Minibinder variants against an HPr domain-containing protein

The binder covers a largely helical surface on an HPr domain-containing protein from Eubacteriales. A hydrophobic patch of methionine, isoleucine, phenylalanine and valine lies at its centre, with polar and charged side chains around the rim.

Target sequence: MSSFSIQLGSVNDVKEFVEAASRLPCDVDVLKGRYVVDGKSIMGMFSINLAGPITVHVQGTEADTAALKERAARFLVEHRS

Starting minibinder, 83 residues: MSEKEAKELLGNRRRQLAGFKELKGDYDNKRLERLVRLFEKNAKEVERVVGQFPREGAERRLERVAQRLDRIAARIEKALFAQ

Here is the predicted structure of the unmutated complex.
Amino acid sequence: MSSFSIQLGSVNDVKEFVEAASRLPCDVDVLKGRYVVDGKSIMGMFSINLAGPITVHVQGTEADTAALKERAARFLVEHRS
Amino acid sequence: MSEKEAKELLGNRRRQLAGFKELKGDYDNKRLERLVRLFEKNAKEVERVVGQFPREGAERRLERVAQRLDRIAARIEKALFAQ
């Protein structure tokens, strides 16, 4: 498993991310500070502060992580300048 | 649970409501509108119940309304993904 960081700028970005995460066969955790929420749950995602970067932790194979990163590519922020 | 923890849960529900209200605005969907209004009604009940802490029974009442909110949210999510 591995993790990566994203930035979601709108509620529709959240919906798009949750849809992408829901296609994975494994658990997807989203971390902000001490909070961990289900990345497959819009309600869960709305319960945390999304104003800054959040960490996505894929509880699956490297292929699962790569698949989510591809679908969520426009949200990736590891190259923040 | 403590009164501090209950207030934190209230903050979470307020954020959830705000997100659902904004998201529903992108759709012309009467069922979604009704579900978000139902969510809002129950989220306001959370505020009332949190105000009863630490009185006996407040935690059980909070658990019941939270379970209702979870069920309503699941219906909202289903409606959103059916678009």

In the starting design, binder helix 1 runs from target Tyr35 and Ser47 across Met43 and Phe46 to Val11, Asn12 and Lys15. Binder helix 3 covers target Ser41, Ile42 and Met43 and reaches Val18 and Glu19. Every structure and binding effect here is computed rather than measured. Each mutant adds one mutation to the best design so far and is compared with that design.

Mutant 1. Our calculations indicate that p.Leu23Phe disfavors complex formation. Leu23, on binder helix 1, sits among target Val11, Asn12, Lys15 and Phe46. The mutant has no reliable modelled pose, so its contacts are unknown, but a rigid aromatic ring may be too bulky for the space that leucine fills. Leu23 stays.

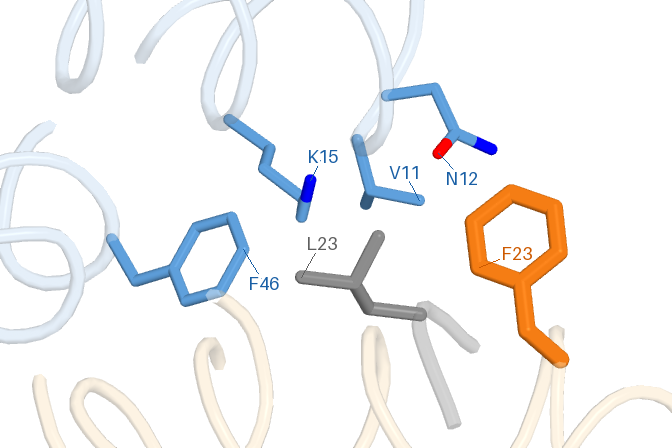
Close-up of p.Leu23Phe overlaid on the earlier pose, with the old side chain gray, the new one orange, and target Val11, Asn12, Lys15 and Phe46 blue. Here and below, any dashes link polar atoms that lie close in one sampled model; the description keeps to bonds found in a majority of the models.

Mutant 2. In the prediction, p.Glu77Arg appears to compromise binding severely. Glu77, on binder helix 3, lies against target Ser41 and Ile42 and hydrogen-bonds to the backbone of Ile42 and Met43. These two residues begin a target helix, where exposed amide groups typically welcome a carboxylate. Arginine, which cannot be placed with confidence, probably offers the opposite of what this site needs, and it is not kept.

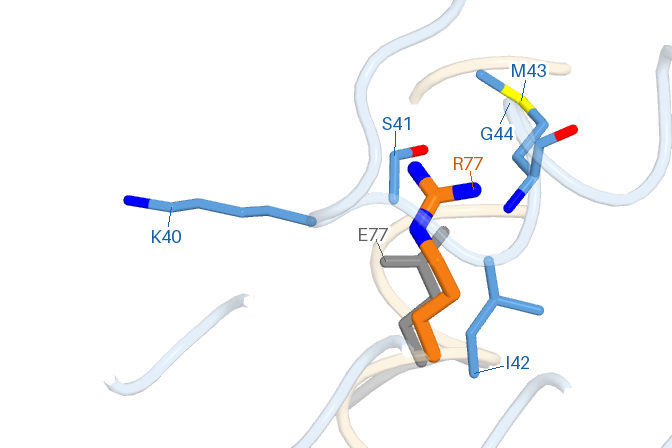
Overlay of p.Glu77Arg on the earlier pose, beside target Lys40 through Gly44.

Mutant 3. With p.Glu77Met, the binder is predicted to hold the target far less firmly. Methionine has roughly the reach of glutamate but no carboxylate for the backbone hydrogen bonds, and again no dependable pose emerges. This suggests that filling the space with a neutral chain is not enough. Glu77 is retained.

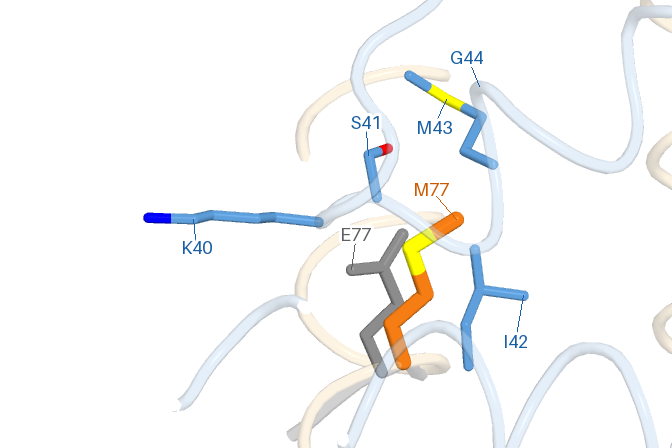
Target Lys40 through Gly44 around p.Glu77Met, laid onto the earlier pose.

Mutant 4. Variant p.Glu8Leu is predicted to be roughly affinity-preserving. Glu8, early in binder helix 1, hydrogen-bonds to Tyr35 on a target strand, whereas leucine makes no lasting target contact. That bond seems to contribute little in this design, perhaps because water competes for it at the rim. With no gain, the mutation is not carried forward.

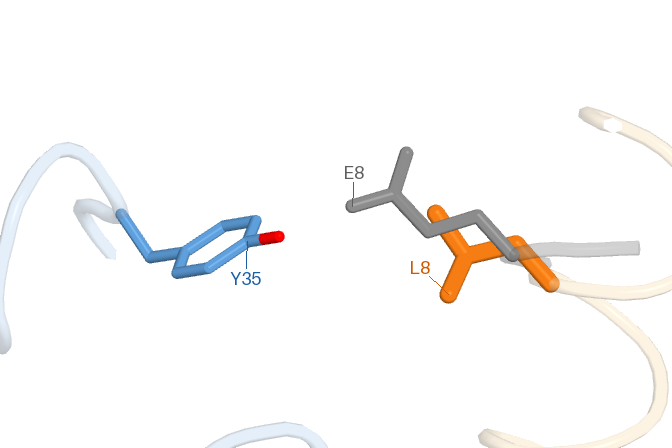
Close-up of p.Glu8Leu with target Tyr35.

Mutant 5. The p.Arg13Gln variant is computed to bind less tightly than the best design so far. Arg13, on binder helix 1, only grazes target Met43, and the mutant's placement is uncertain. So slight a contact does not explain the loss, though the arginine's charge could help stabilize the binder itself. Arg13 stays.

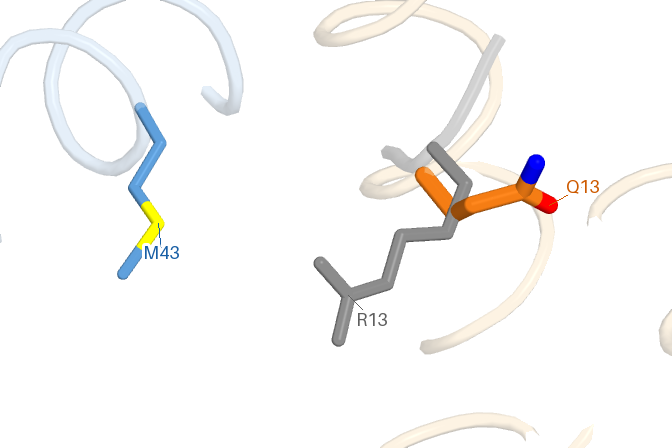
The p.Arg13Gln site next to target Met43.

Mutant 6. Our calculations indicate that p.Leu80Pro strongly disfavors complex formation. Leu80, near the end of binder helix 3, makes only glancing contact with target Lys15 and Ile42, and the mutant yields no trustworthy pose. Proline lacks the amide hydrogen that a helix needs, so it probably distorts the stretch carrying binder Glu77 and Phe81. The mutation is dropped.

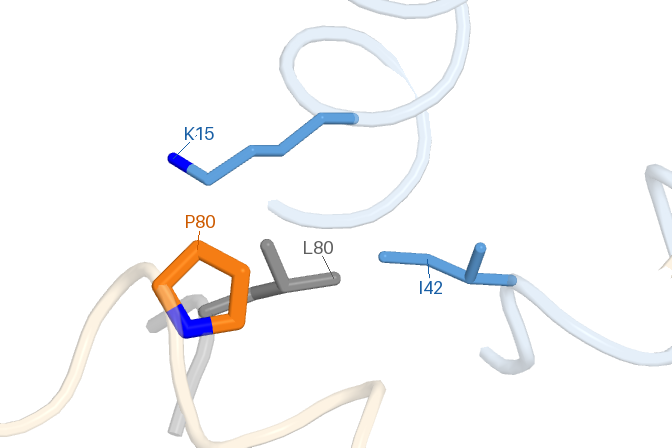
Overlay of p.Leu80Pro on the earlier pose, with target Lys15 and Ile42.

Mutant 7. As modelled, p.Asp70Glu appears to compromise binding severely. Asp70, on binder helix 3, rests against target Met43, while the glutamate variant cannot be positioned reliably. The charge is unchanged, so the extra methylene may crowd the methionine or move the carboxylate somewhere unfavorable. Asp70 is retained.

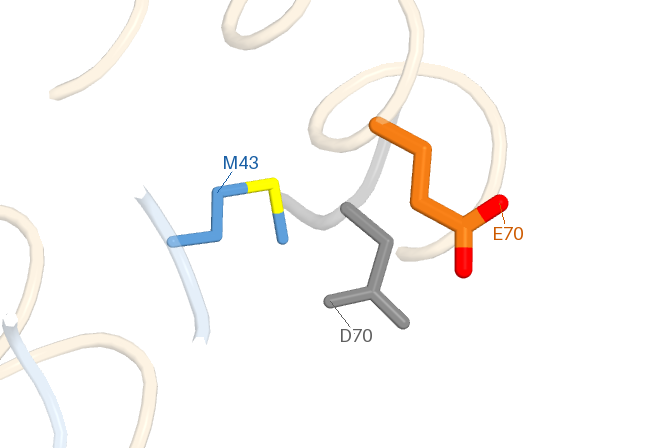
Close-up of p.Asp70Glu with target Met43.

Mutant 8. With p.Asp26Gln, the binder is expected to hold the target much more firmly. At the end of binder helix 1, both side chains hydrogen-bond to target Asn12. Elsewhere, binder Glu8 gains a salt bridge to target Arg34, while binder Leu23 and Tyr27 lose their packing against target Asn12 and Lys15, respectively. The longer, neutral amide may let the helix settle more comfortably while keeping its partner. This mutant becomes the best design so far.

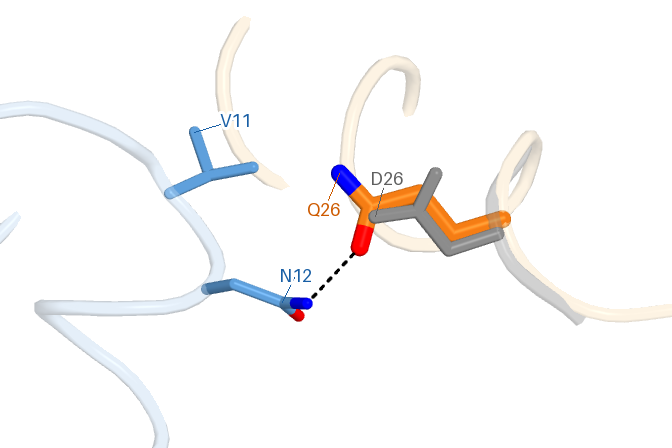
The p.Asp26Gln site with target Val11 and Asn12.

Mutant 9. Variant p.Arg15Asp is predicted to be strongly affinity-lowering. Arg15, on binder helix 1, hydrogen-bonds to the backbone of target Ser47, presumably at its carbonyl oxygen. No reliable pose is found for the mutant, but aspartate is short, negative and unable to donate such a bond, which plausibly accounts for the loss. Arg15 stays.

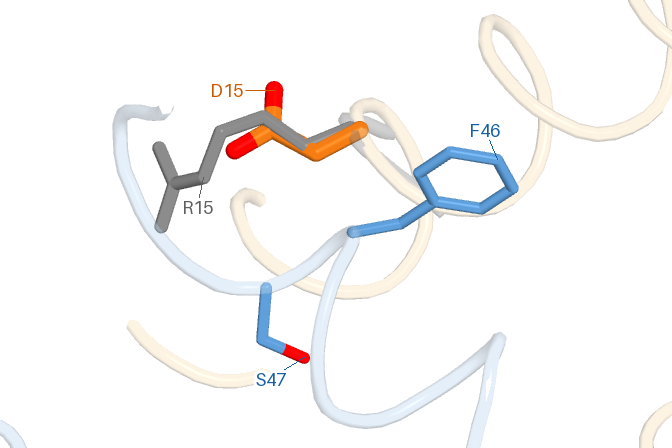
Overlay of p.Arg15Asp on the earlier pose, with target Phe46 and Ser47.

Mutant 10. The p.Phe20Ala variant is computed to bind more tightly than the best design so far. Phe20, on binder helix 1, contacts target Met43 and Phe46, and alanine reaches only Met43. That methionine gains a backbone hydrogen bond from binder Gln16 and packing from Phe39 on binder helix 2, while binder Leu23 meets target Ile42. In exchange, binder Glu77 loses its bond to the Ile42 backbone, and binder Phe81 leaves target Val18. Removing the ring seems to let the binder close around Met43. The mutation is carried forward.

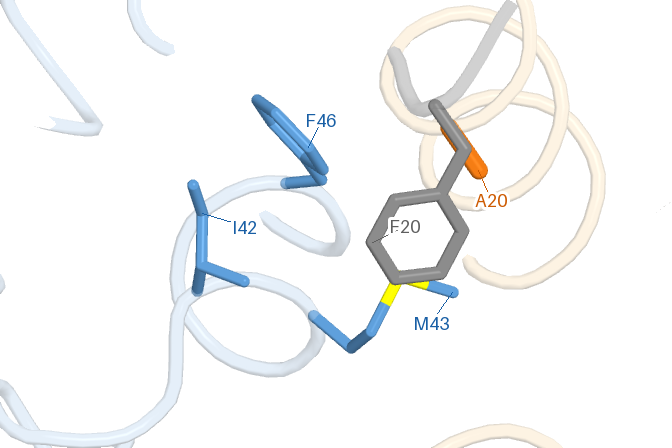
Close-up of p.Phe20Ala with target Ile42, Met43 and Phe46.

Mutant 11. Our calculations indicate that p.Asn12His is about neutral toward complex formation. The binder's Asn12, on helix 1, now only brushes target Tyr35 and Ser47. Histidine lies against Tyr35 and hydrogen-bonds to the Ser47 backbone, yet these added contacts bring no clear benefit, possibly because they displace bound water. The binder keeps asparagine.

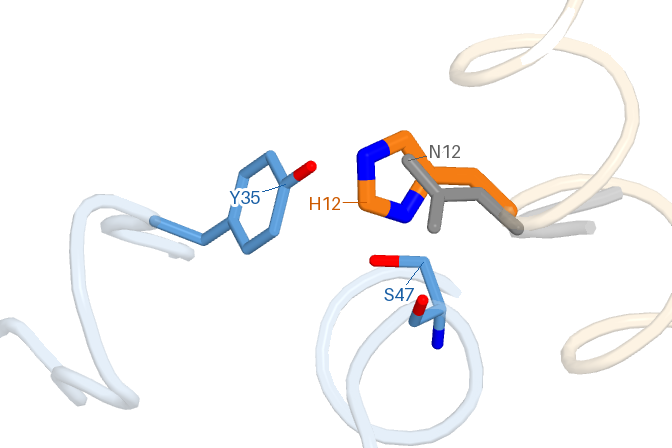
The binder's p.Asn12His site with target Tyr35 and Ser47.

Mutant 12. In the prediction, p.Gln26Val appears to compromise binding. The hydrogen bond from binder Gln26 to target Asn12 disappears, and valine scarcely reaches target Val11 and Asn12. New packing by binder Tyr27 against target Lys15, and by binder Leu80 against target Lys15 and Ile42, does not compensate. Taken with the aspartate comparison, this suggests a preference for a long, neutral, polar side chain. Gln26 stays.

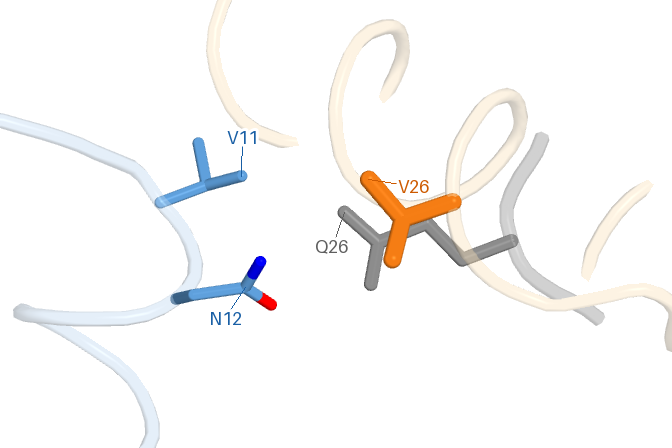
Close-up of p.Gln26Val with target Val11 and Asn12.

Mutant 13. With p.Glu77Asp, the binder is predicted to hold the target more firmly. In the best design so far, Glu77 hydrogen-bonds to target Ser41 and the Met43 backbone. Aspartate keeps these bonds and restores the one to the Ile42 backbone, although it no longer packs against that residue. Binder Leu80 replaces Leu23 against target Ile42, and binder Phe81 gains target Ser22. The shorter acid probably fits the start of the target helix better while keeping the carboxylate that arginine and methionine lack. The mutation is adopted.

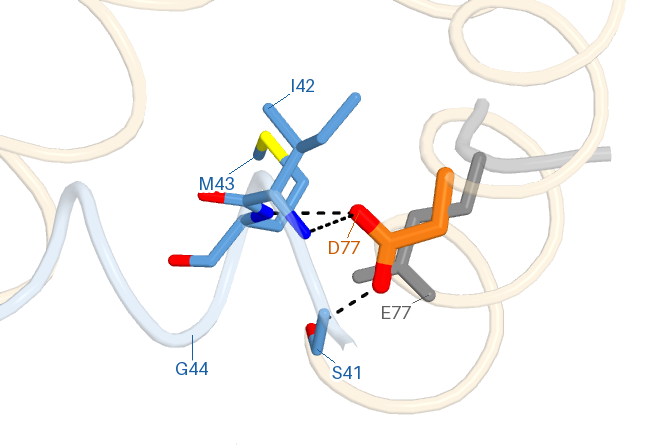
The p.Glu77Asp site with target Ser41, Ile42, Met43 and Gly44.

Mutant 14. Variant p.Arg37Ala is modelled as essentially affinity-preserving. Neither arginine nor alanine makes a persistent target contact from this position on binder helix 2. Alanine also suits a helix, so little change is consistent with a site away from the interface. The mutation is not kept.

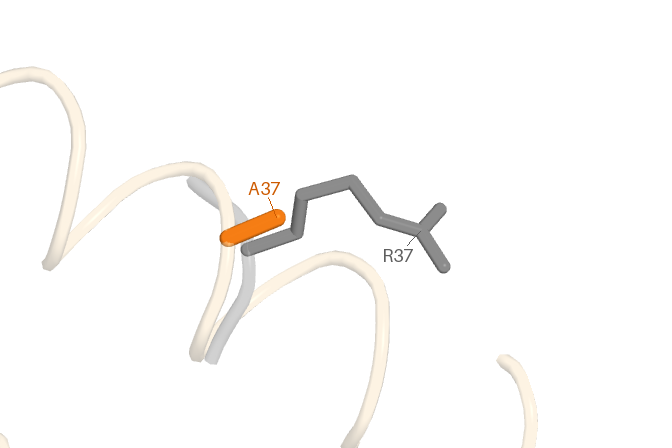
Close-up of p.Arg37Ala, with no target residue near enough to draw.

Mutant 15. The p.Phe39Val variant is computed to bind far less tightly than the best design so far. Both side chains meet target Met43 from binder helix 2. However, binder Asp77 loses its packing against Met43, and binder Phe81 leaves target Ser22. Binder Leu23 regains target Ile42, and binder Gln26 and Tyr27 pick up hydrogen bonds to target Asn12 and Lys15, respectively, without offsetting the loss. The small, branched valine may enclose Met43 less fully or support the binder's helices less well. Phe39 stays.

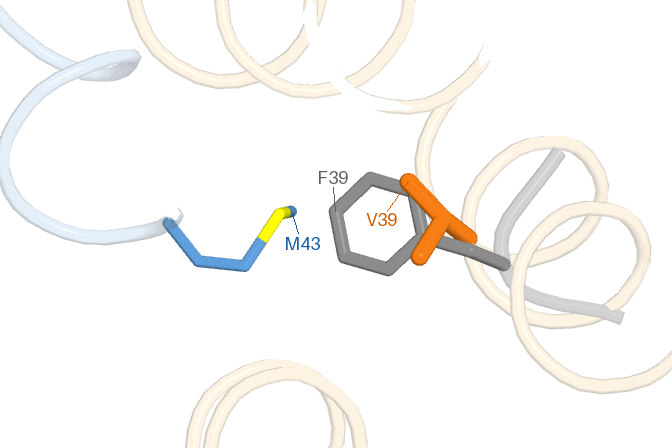
Close-up of p.Phe39Val with target Met43.

Mutant 16. Our calculations indicate that p.Arg15Glu disfavors complex formation. Binder Arg15 bonds to the backbone of target Ser47 and by now also lies against target Ile48. Glutamate does neither and only skims target Phe46. Both acids tried here fall behind arginine, which points to a need for a long hydrogen-bond donor, and perhaps for positive charge. Arg15 is retained.

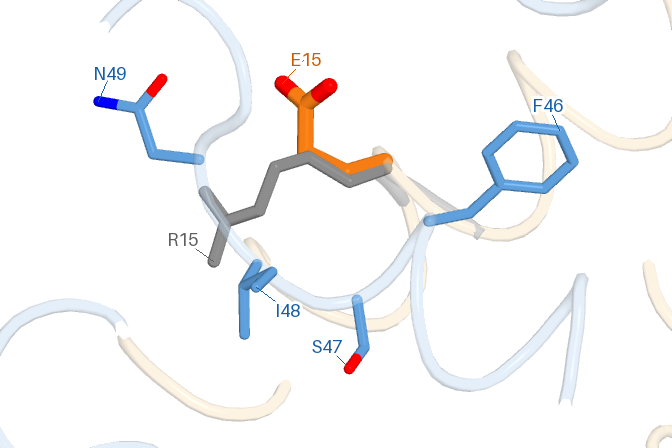
The p.Arg15Glu site with target Phe46, Ser47, Ile48 and Asn49.

Mutant 17. As modelled, p.Gly19Pro appears to compromise binding severely. Binder Gly19 lightly touches target Val11 and Phe46, and proline makes fuller contact with Phe46. The contacts alone do not explain the loss. Proline probably strains helix 1 between binder Gln16 and Leu23, in the heart of the interface, and the mutation is dropped.

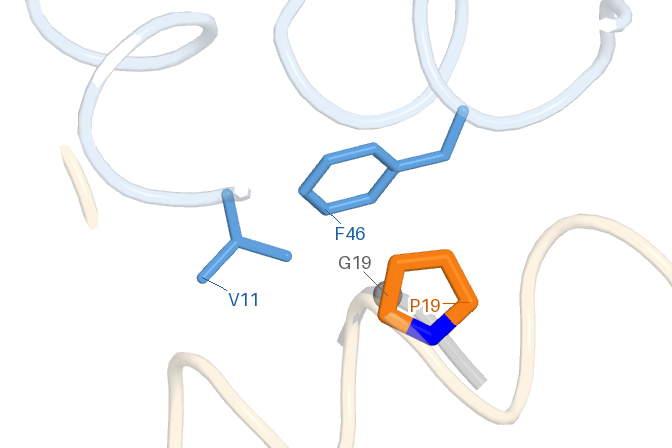
Close-up of p.Gly19Pro with target Val11 and Phe46.

Mutant 18. With p.Phe39Ile, the binder is expected to hold the target less firmly. Isoleucine has only marginal contact with target Met43, where phenylalanine packs steadily, and binder Phe81 loses target Glu19 and Ser22. Binder Arg15 gains contact with target Asn49, and binder Gln26 bonds to target Asn12 and Lys15, but these do not make up the difference. The penalty is smaller than with valine, suggesting that bulk matters here. Phe39 stays.

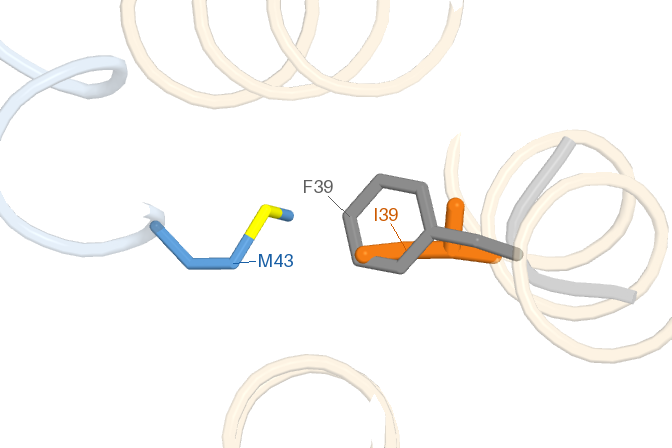
The p.Phe39Ile site with target Met43.

The best design overall is mutant 13, which combines p.Asp26Gln, p.Phe20Ala and p.Glu77Asp. It is predicted to bind far better than the starting design, and its interface is modelled with confidence.

Final sequence: MSEKEAKELLGNRRRQLAGAKELKGQYDNKRLERLVRLFEKNAKEVERVVGQFPREGAERRLERVAQRLDRIAARIDKALFAQ

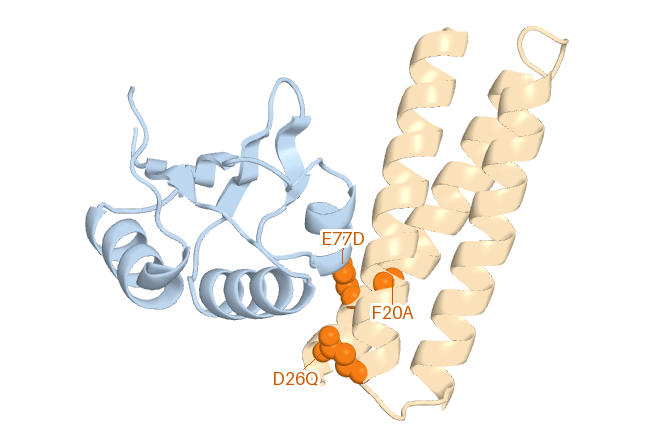
The whole final complex, with the target pale blue, the binder pale orange, and the side chains that differ from the start as orange spheres.

The predictions favor a binder that surrounds target Met43, here with Gln16, Ala20, Phe39, Ala73, Ile76 and Asp77. The placement of bulk matters: binder position 20 does better with small alanine than with phenylalanine, while position 39 does better with the aromatic ring than with valine or isoleucine. At position 77 they favor a carboxylate, preferably aspartate in this setting, to bond with target Ser41 and the backbone of Ile42 and Met43.

Around that centre, the predictions favor leucine at binder position 23 against target Val11, Lys15 and Phe46, and arginine at 15 to reach the target Ser47 backbone. Glutamine is preferred at 26, although its bond to target Asn12 is not a steady feature of the final model. Binder positions 8, 12 and 37 tolerate the substitutions tried. The changes to avoid are proline in the interface helices, an acid at 15, phenylalanine at 23, and loss of the carboxylate at 77. Binder Arg13 and Asp70 are also favored over glutamine and glutamate, respectively, for reasons the contacts leave unclear.